A binder for this site has to satisfy both charges at once. The target, a GH84 domain-containing protein from candidate division WOR-3 bacterium 4484_100, presents a mostly helical surface where acidic and basic side chains lie among aromatic rings, so a charge that suits one neighbor may repel the next. All structures and binding effects described here are computed predictions, not laboratory measurements.

The target sequence is: MKSKLFGVVEGFYGKPYTFSERYDLITFLKQIGGNTYIYGPKSDPYHRRRWTIPYPKNILEKLSRLNEYAQTSGIKFIYALSPIKSANLVRVIKKIESIIEIGIKLVLILTE

The starting binder, an antibody Fv, is: VH: EVQLVESGGGLVQPGGSLRLSCAASGFTFSSYEMSWVRQAPGKGLEWVSVIYIKGKTYYADSVKGRFTISRHNSKNTLYLQMNSLRAEDTAVYYCARVLEYFDVWGQGTTVTVSS VL: DIVMTQSPSFLSASVGDRVTITCRASQGIYGELAWYQQKPGKAPKLLIYAASRLQSGVPSRFSGSGSGTEFTLTISSLQPEDFATYYCQQTFNFPPTTFGQGTKLEIK

Predicted structure:
């Protein structure tokens, strides 16, 4: 496990996984010796199109719980932020703070 | 084999207390959220409480303030402390392993609250 | 709380029949829905999660479909061991998670 990343990026367009399916994915990664899951489905508006709008509380709760499951499974949980337009520093920092507050330790910023 | 076995049910008078236990085996208990679900006689399923991997707890409004969920990870045991019991708490109580959905259930333990 | 309404509440059918049970949510839950089977005196057993994914060990005659607010559980050819009560569950808004009231499937 010498700092190599082996895992999955949920970063596609179309229908994102349900949270139930993300638990399956974490379980699968554990079984095959994976170590990384990156959350960034393009259809999640709070990740990309409307990234400055805070997640609803129930979605933040689901992300927090999924992150806890990943951590106990030995899987790094990386949240990807993909700002489209108006990526000013204050808004980026505020978004990152909300993600860190629920316990996610790694944030990836994707710029175009 | 993954198993959950509840115990501690019984007959109790209104206002009384009871502690349920759920013994887990066949999986890493500390890596899962756990929940209690109850079913009154002839009725459907009602979620009661959940405890997260890191210990955060939530309760249905009907039991909040009276019931306490807890876990002892080194003993692979989930608990439900039930205080100020009421007739409407009469049910079979199941413990369940949680992955959003409930993939493993115990056999249930019966609680009867009656004068 | 999200209210889950099952229909029908009671269904009588014969071995070999195709059976469909419907579950409706009071608001959109995307695909965050599970189905359970419960036999008298027994604990519920998970059949379907994520609306359409079959749990390991569940016979392939069981299938689930739907998204948003309307979901179905289908048994393609009813077997004697399928007579039970069936519950749907939403996990989109959890806590609290909520269950449908149940559909009792009996032999005709």
């Amino acid at each position: 496990m010498k700092s190599k990343l082996f895992g999955v990026v949920e970063g596609f367009y179309g229908k994102p996984y349900t949270f139930s399916e993300r638990y399956d994915l974490i379980t699968f990664l554990k079984q095959i010796g994976g170590n990384t899951y990156i959350y960034g489905p393009k259809s999640d508006p709070y990740h990309r199109r409307r990234w400055t709008i805070p997640y609803p509380k129930n979605i933040l709760e689901k992300l927090s719980r999924l992150n806890e499951y990943a951590q106990t499974s030995g899987i790094k949980f990386i949240y990807a932020l993909s700002p489209i337009k108006s990526a000013n520093l204050v808004r980026v920092i505020k978004k990152i703070e909300s993600i860190i507050e629920i316990g996610i330790k790694l944030v990836l910023i994707l710029t175009e | 084999e993954v198993q959950l076995v509840e115990s501690g049910g019984g007959l109790v008078q209104p206002g009384g207390s009871l502690r349920l236990s759920c013994a887990a085996s066949g999986f890493t208990f500390s890596s899962y959220e756990m929940s209690w679900v109850r079913q009154a006689p002839g009725k459907g399923l009602e979620w009661v409480s959940v405890i997260y991997i890191k210990g955060k707890t939530y309760y249905a409004d009907s039991v909040k303030g009276r019931f306490t969920i807890s876990r002892h990870n080194s003993k692979n045991t989930l608990y439900l402390q039930m205080n100020s019991l009421r007739a409407e708490d009469t049910a079979v109580y199941y413990c369940a392993r949680v992955l959003e959905y409930f993939d493993v259930w115990g056999q249930g333990t019966t609680v009867t609250v009656s004068s | 709380d999200i209210v889950m309404t099952q229909s029908p509440s009671f269904l009588s059918a014969s071995v070999g029949d195709r059976v469909t049970i419907t579950c409706r949510a009071s608001q959109g839950i995307y695909g965050e829905l599970a189905w359970y089977q419960q036999k008298p005196g027994k604990a519920p057993k998970l059949l379907i999660y994520a609306a359409s994914r079959l749990q390991s060990g569940v016979p392939s005659r069981f299938s689930g479909s739907g998204s948003g607010t309307e979901f179905t559980l289908t048994i393609s050819s009813l077997q004697p061991e399928d007579f039970a009560t069936y519950y749907c569950q939403q996990t989109f808004n959890f806590p609290p998670t909520t269950f449908g009231q149940g559909t009792k499937l009996e032999i005709k």

Binder residues carry the prefix H: for the heavy chain or L: for the light chain, and target residues have no prefix. Numbering runs sequentially along each chain.

The first step changes S to N at position H:31 and T to H at position L:91. H:S31 only grazes Y69 and T72, while L:T91 hydrogen-bonds to K62 through its backbone. As a result of these substitutions, much predicted affinity is lost. The variant cannot be placed reliably on the target. Histidine may be too bulky here, but the two effects cannot be separated. The starting design remains the current lead.

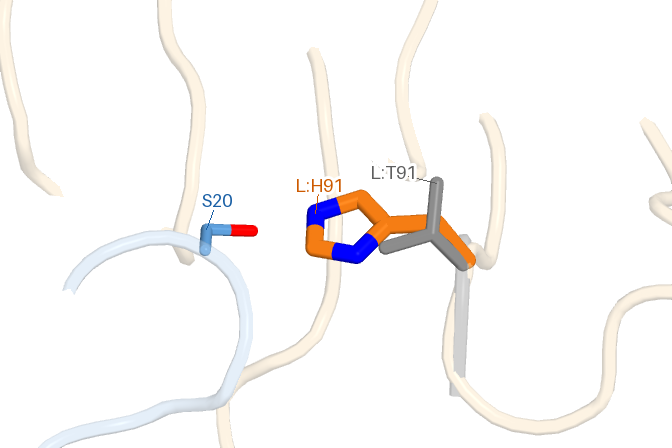
T to H at position L:91 is shown with S20, with the old side chain in gray, the new one in orange and the target in blue. In every panel, a dashed line is a polar contact in that particular model; the text goes by what most predictions agree on, which may be fewer bonds.

Next comes F to Y at position L:92, in CDR-L3. The phenylalanine rests against I59, and its backbone hydrogen-bonds to N58 and K62. The way I see it, this substitution is a predicted gain for binding. Tyrosine keeps the same contacts, so they do not explain the improvement, though a hydroxyl may suit these polar surroundings. L:Y92 joins the current lead.

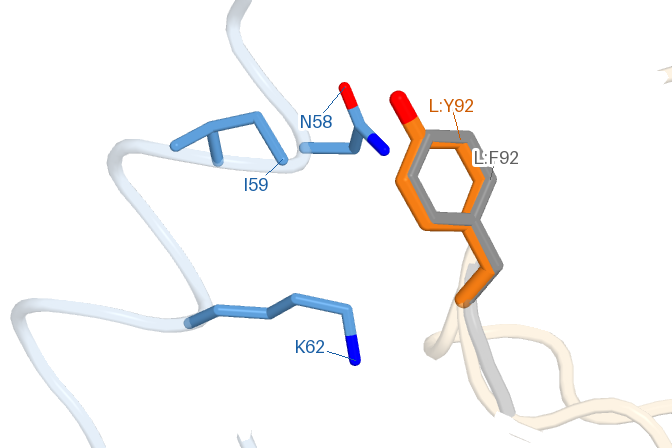
F to Y at position L:92 is shown with N58, I59 and K62.

The following step pairs E to F at position H:100 with E to L at position L:32. H:E100 lies against F19 and Y23 and forms salt bridges with K62 and R65. L:E32 touches T18 and F19 and hydrogen-bonds to S20 and the backbone of F19 and S20. Assuming the binder acquires both substitutions, the complex is expected to be far less stable. No dependable binding geometry emerges, perhaps because hydrophobic side chains cover polar target groups without bonding to them. Neither is kept.

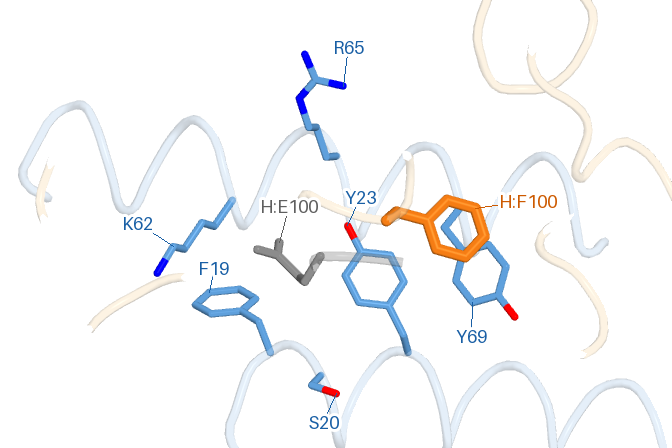
E to F at position H:100 is shown with F19, S20, Y23, K62, R65 and Y69.

Y to M at position L:92 replaces the ring that lies on I59, at a residue whose backbone bonds to N58 and K62. As a result, predicted affinity falls sharply, and tyrosine stays. The variant's placement is uncertain. A flexible methionine may support this loop less well than a flat, rigid ring does.

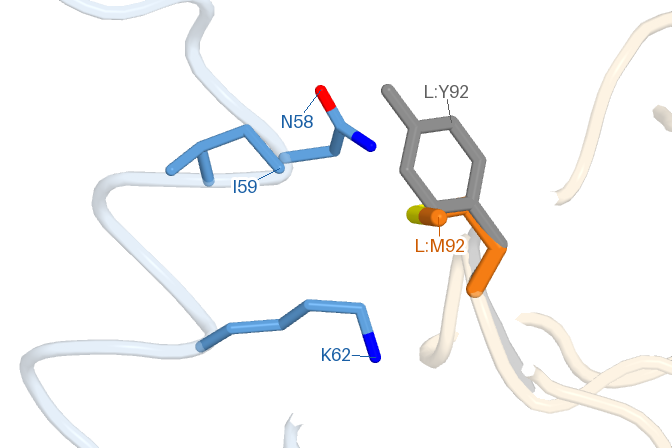
Y to M at position L:92 is overlaid on the earlier design's pose, with N58, I59 and K62.

Another step combines Y to D at position H:101 with Y to Q at framework position L:49. Both tyrosines hydrogen-bond to D24, with H:Y101 also resting on S20 and L:Y49 on D24. As I read it, the pair is a loss for modelled binding. H:D101 hydrogen-bonds to S20, while L:Q49 hardly reaches S20 or D24. L:R53 gains a salt bridge to D24, but L:E32 loses its bonds to S20. The new bridge probably fails to make up for the surrounding losses, and the current lead stands.

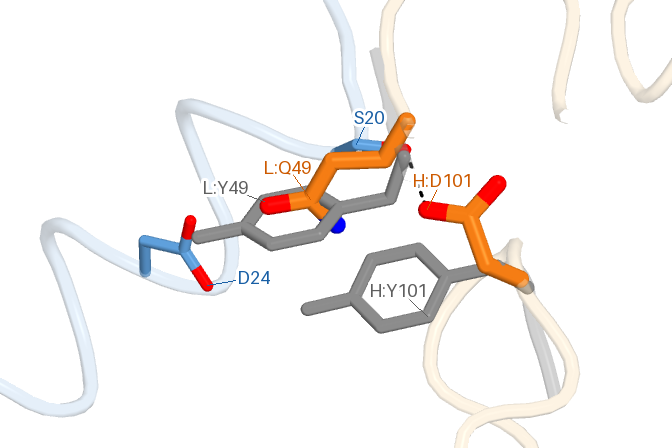
Y to Q at position L:49 and Y to D at position H:101 are shown with S20 and D24.

In CDR-H2, Y to T at position H:58 alters a residue that hydrogen-bonds to E61. If the binder takes this substitution, the complex is predicted to be less stable. Threonine makes no lasting contact with the target, and several contacts shift elsewhere. Its hydroxyl likely sits too close to the backbone to reach E61, so tyrosine is retained.

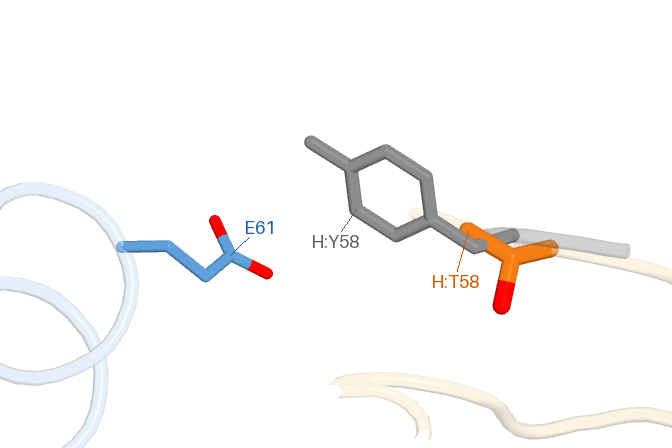
Y to T at position H:58 is shown with E61.

The next step makes Y to R at position H:52 and Y to E at position H:101. H:Y52 hydrogen-bonds to E61 and lies against E61 and R65, while H:Y101 touches S20 and bonds to D24. As a result of the two substitutions, predicted affinity is gained. H:R52 forms salt bridges with both E61 and E68, hydrogen-bonds to S64 and lies along S64 and R65. H:E101 bonds to S20, which L:E32 releases. E61 and E68 sit about two turns apart on one helical face, and arginine's broad charged tip seems well suited to bridging them. Both substitutions enter the current lead.

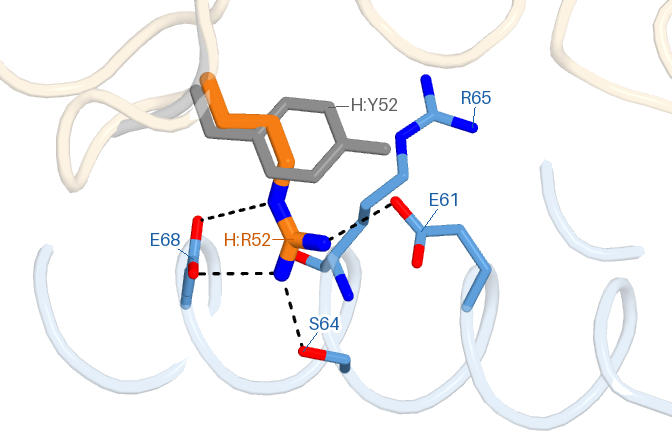
Y to R at position H:52 is shown with E61, S64, R65 and E68.

R to Y at position H:52 then restores the original residue in place of the arginine that engages E61, S64, R65 and E68. To my eye, this is a large predicted loss for binding. Tyrosine bonds to E61 and touches R65, but both salt bridges and the S64 contacts disappear. Because only one residue changes, this comparison isolates the arginine's value and suggests that it, rather than H:E101, drives the preceding gain. H:R52 stays.

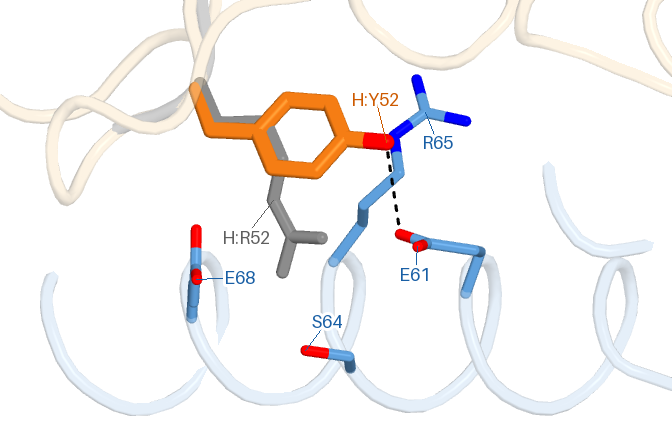
R to Y at position H:52 is shown with E61, S64, R65 and E68.

R to K at position H:52 comes with T to Y at position L:91. The arginine bridges E61 and E68, and the threonine's backbone bonds to K62. Should the binder acquire both, the modelled complex will be far less stable. There is no trustworthy structure to inspect. Lysine keeps the charge but lacks arginine's spread of hydrogen-bond donors, and tyrosine may crowd L:91, as histidine may have. Either could be responsible, and neither is adopted.

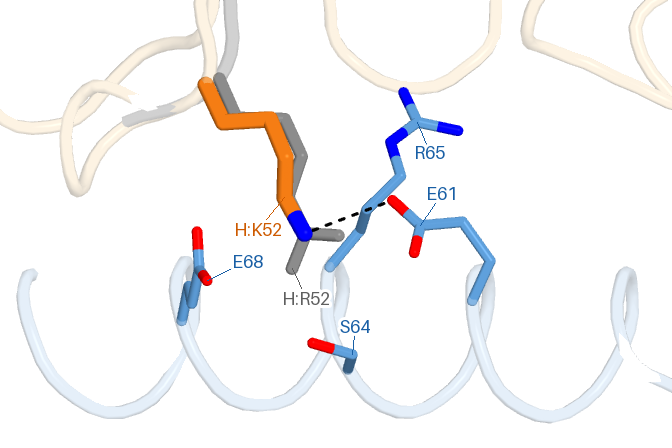
R to K at position H:52 is shown with E61, S64, R65 and E68.

E to Q at position H:33 and E to G at position H:100 remove two negative charges. H:E33 pairs with R65 but sits near the like-charged E68, while H:E100 pairs with K62 and R65 and touches F19 and Y23. As a result of this step, predicted affinity is neither gained nor lost. H:Q33 rests on R65 and hydrogen-bonds to Y23, which H:G100 only brushes, and L:T91 loses its bond to K62. Relief of repulsion may offset the missing salt bridges, or those bridges may barely repay the cost of shedding water. The current lead is unchanged.

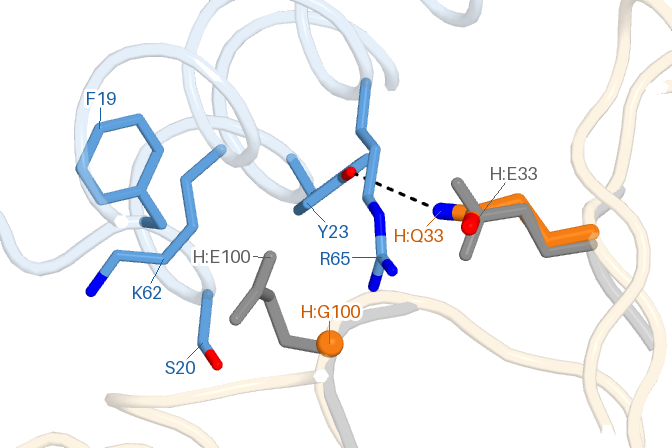
E to G at position H:100 and E to Q at position H:33 are shown with F19, S20, Y23, K62 and R65.

E to Q at position H:33 returns, now with A to D at position L:50. The glutamate pairs with R65, and the alanine sits against T18 and E21. The way I see it, this is a non-event for predicted binding. H:Q33 still touches R65, and L:D50 hydrogen-bonds to T18. H:S31 picks up Y69 and T72, while L:E32 lets go of T18 and F19. Gains and losses plausibly cancel, and the pair is not carried forward.

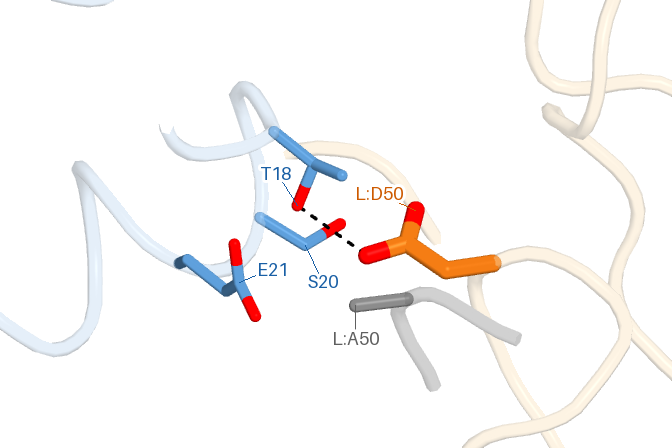
A to D at position L:50 is shown with T18, S20 and E21.

A further step joins E to L at position L:32 with F to G at position L:94. In the current lead, L:E32 lies against T18 and F19, and L:F94 against R65. Assuming both substitutions are made, the complex is predicted to be much less stable, so both are set aside. The variant has no well-defined position on the target. Leucine at L:32 now features in two large losses, though never alone, and glycine could also hurt by removing a ring and loosening CDR-L3.

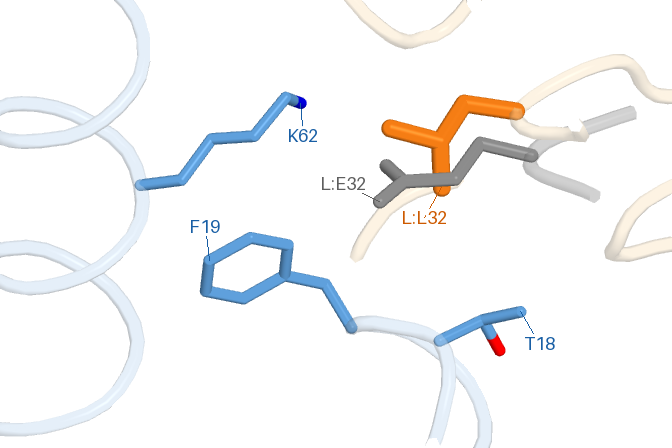
E to L at position L:32 is shown with T18, F19 and K62.

Next are R to S at position L:53 and Y to N at position L:92. L:R53 forms a salt bridge with E21, and L:Y92 contacts N58, I59 and K62. As a result of the pair, computed affinity is lost. Serine scarcely reaches E21, and asparagine only skims N58 and K62. The shorter side chains apparently give up useful contacts, although their shares of the loss are unknown. The current lead holds.

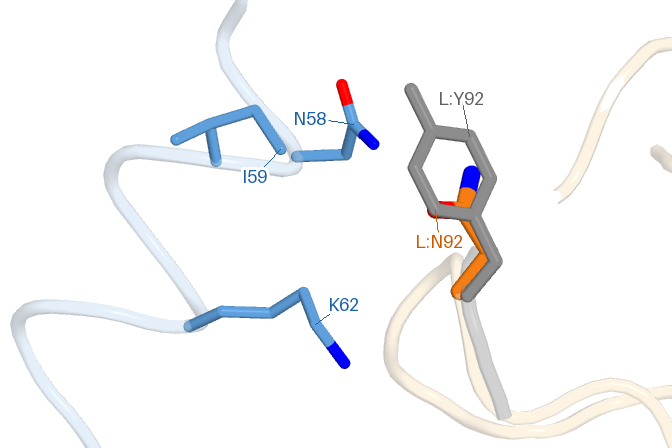
Y to N at position L:92 is shown with N58, I59 and K62.

Y to R at position L:49 and A to P at position L:50 change adjacent residues. The tyrosine touches and hydrogen-bonds to D24, and the alanine meets T18 and E21. In my reading, the pair makes no real difference to predicted binding. L:R49 and L:R53 both form salt bridges with D24, and L:P50 rests on S20. The new charge pairs may be worth about as much as the contacts they replace. Neither substitution is kept.

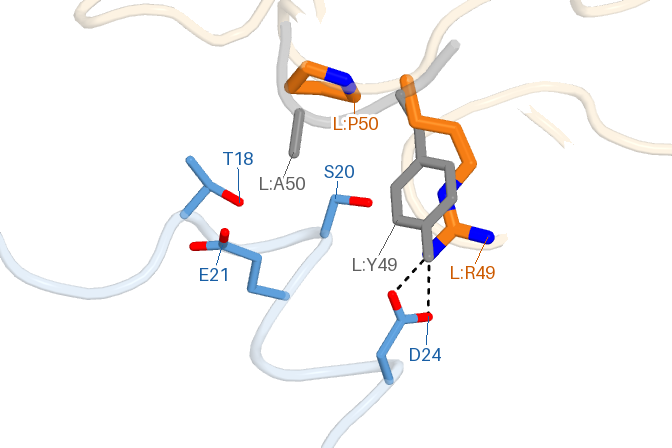
A to P at position L:50 and Y to R at position L:49 are shown with T18, S20, E21 and D24.

N to E at position L:93 puts a charge on a residue in faint contact with N58. If the binder acquires it, the complex is expected to be about as stable as before. The glutamate only brushes K62 and forms no salt bridge, while L:F94 gains contact with E61 and L:Y92 loses I59. This side chain seems peripheral, and asparagine remains.

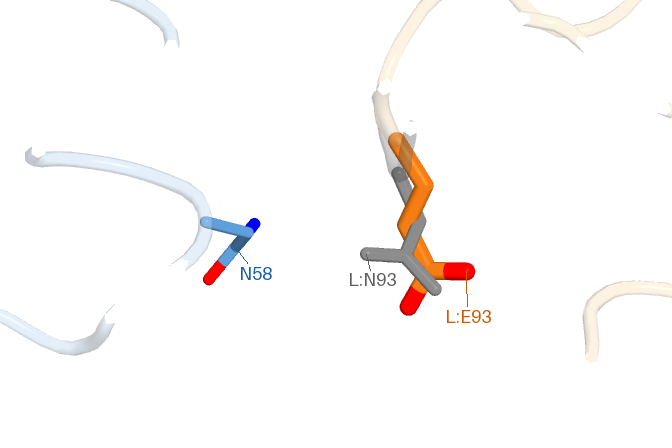
N to E at position L:93 is shown with N58.

F to Y at position L:94 adds a hydroxyl to the ring lying against R65. As a result, modelled affinity is essentially unchanged. Tyrosine rests on R65 too, and its hydroxyl apparently finds no partner on the target. Phenylalanine is retained.

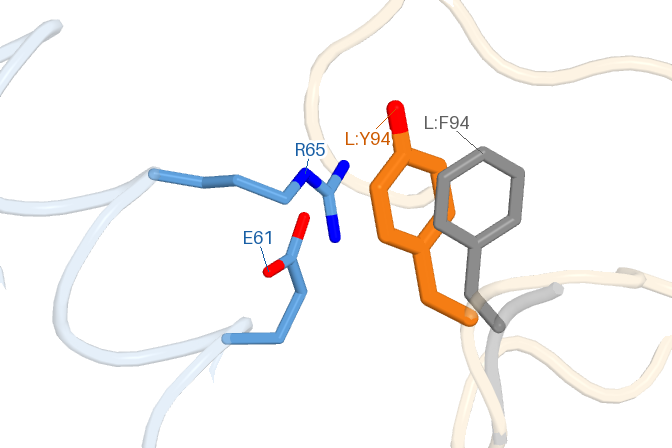
F to Y at position L:94 is shown with E61 and R65.

The best design overall carries F to Y at position L:92, Y to R at position H:52 and Y to E at position H:101. It is predicted to bind far better than the starting design, with moderate confidence in the modelled interface.

Its sequence is: VH: EVQLVESGGGLVQPGGSLRLSCAASGFTFSSYEMSWVRQAPGKGLEWVSVIRIKGKTYYADSVKGRFTISRHNSKNTLYLQMNSLRAEDTAVYYCARVLEEFDVWGQGTTVTVSS VL: DIVMTQSPSFLSASVGDRVTITCRASQGIYGELAWYQQKPGKAPKLLIYAASRLQSGVPSRFSGSGSGTEFTLTISSLQPEDFATYYCQQTYNFPPTTFGQGTKLEIK

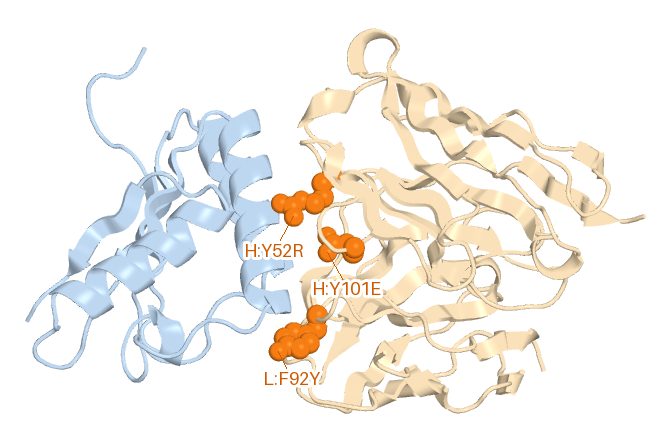
The whole final complex is shown with the target in pale blue, the binder in pale orange and the side chains that differ from the start as orange spheres.

Against this target, the predictions most clearly favor arginine at H:52 to span E61 and E68, the long reach of tyrosine at H:58 toward E61, and an aromatic ring at L:92 against I59, preferably tyrosine. On the weaker evidence of paired substitutions, they also favor a small residue at L:91, glutamate at L:32 beside T18 and F19, and arginine at L:53 facing E21. H:E101 is carried along without a benefit shown for it alone.

The predictions tolerate glutamate at L:93, either phenylalanine or tyrosine at L:94, and some combinations of changes at H:33, H:100, L:49 and L:50, so not every salt bridge counts equally. They disfavor shortening H:58, removing the ring at L:92 or giving up H:R52, along with combinations that put bulky rings at L:91 or hydrophobic side chains in place of the glutamates at L:32 and H:100.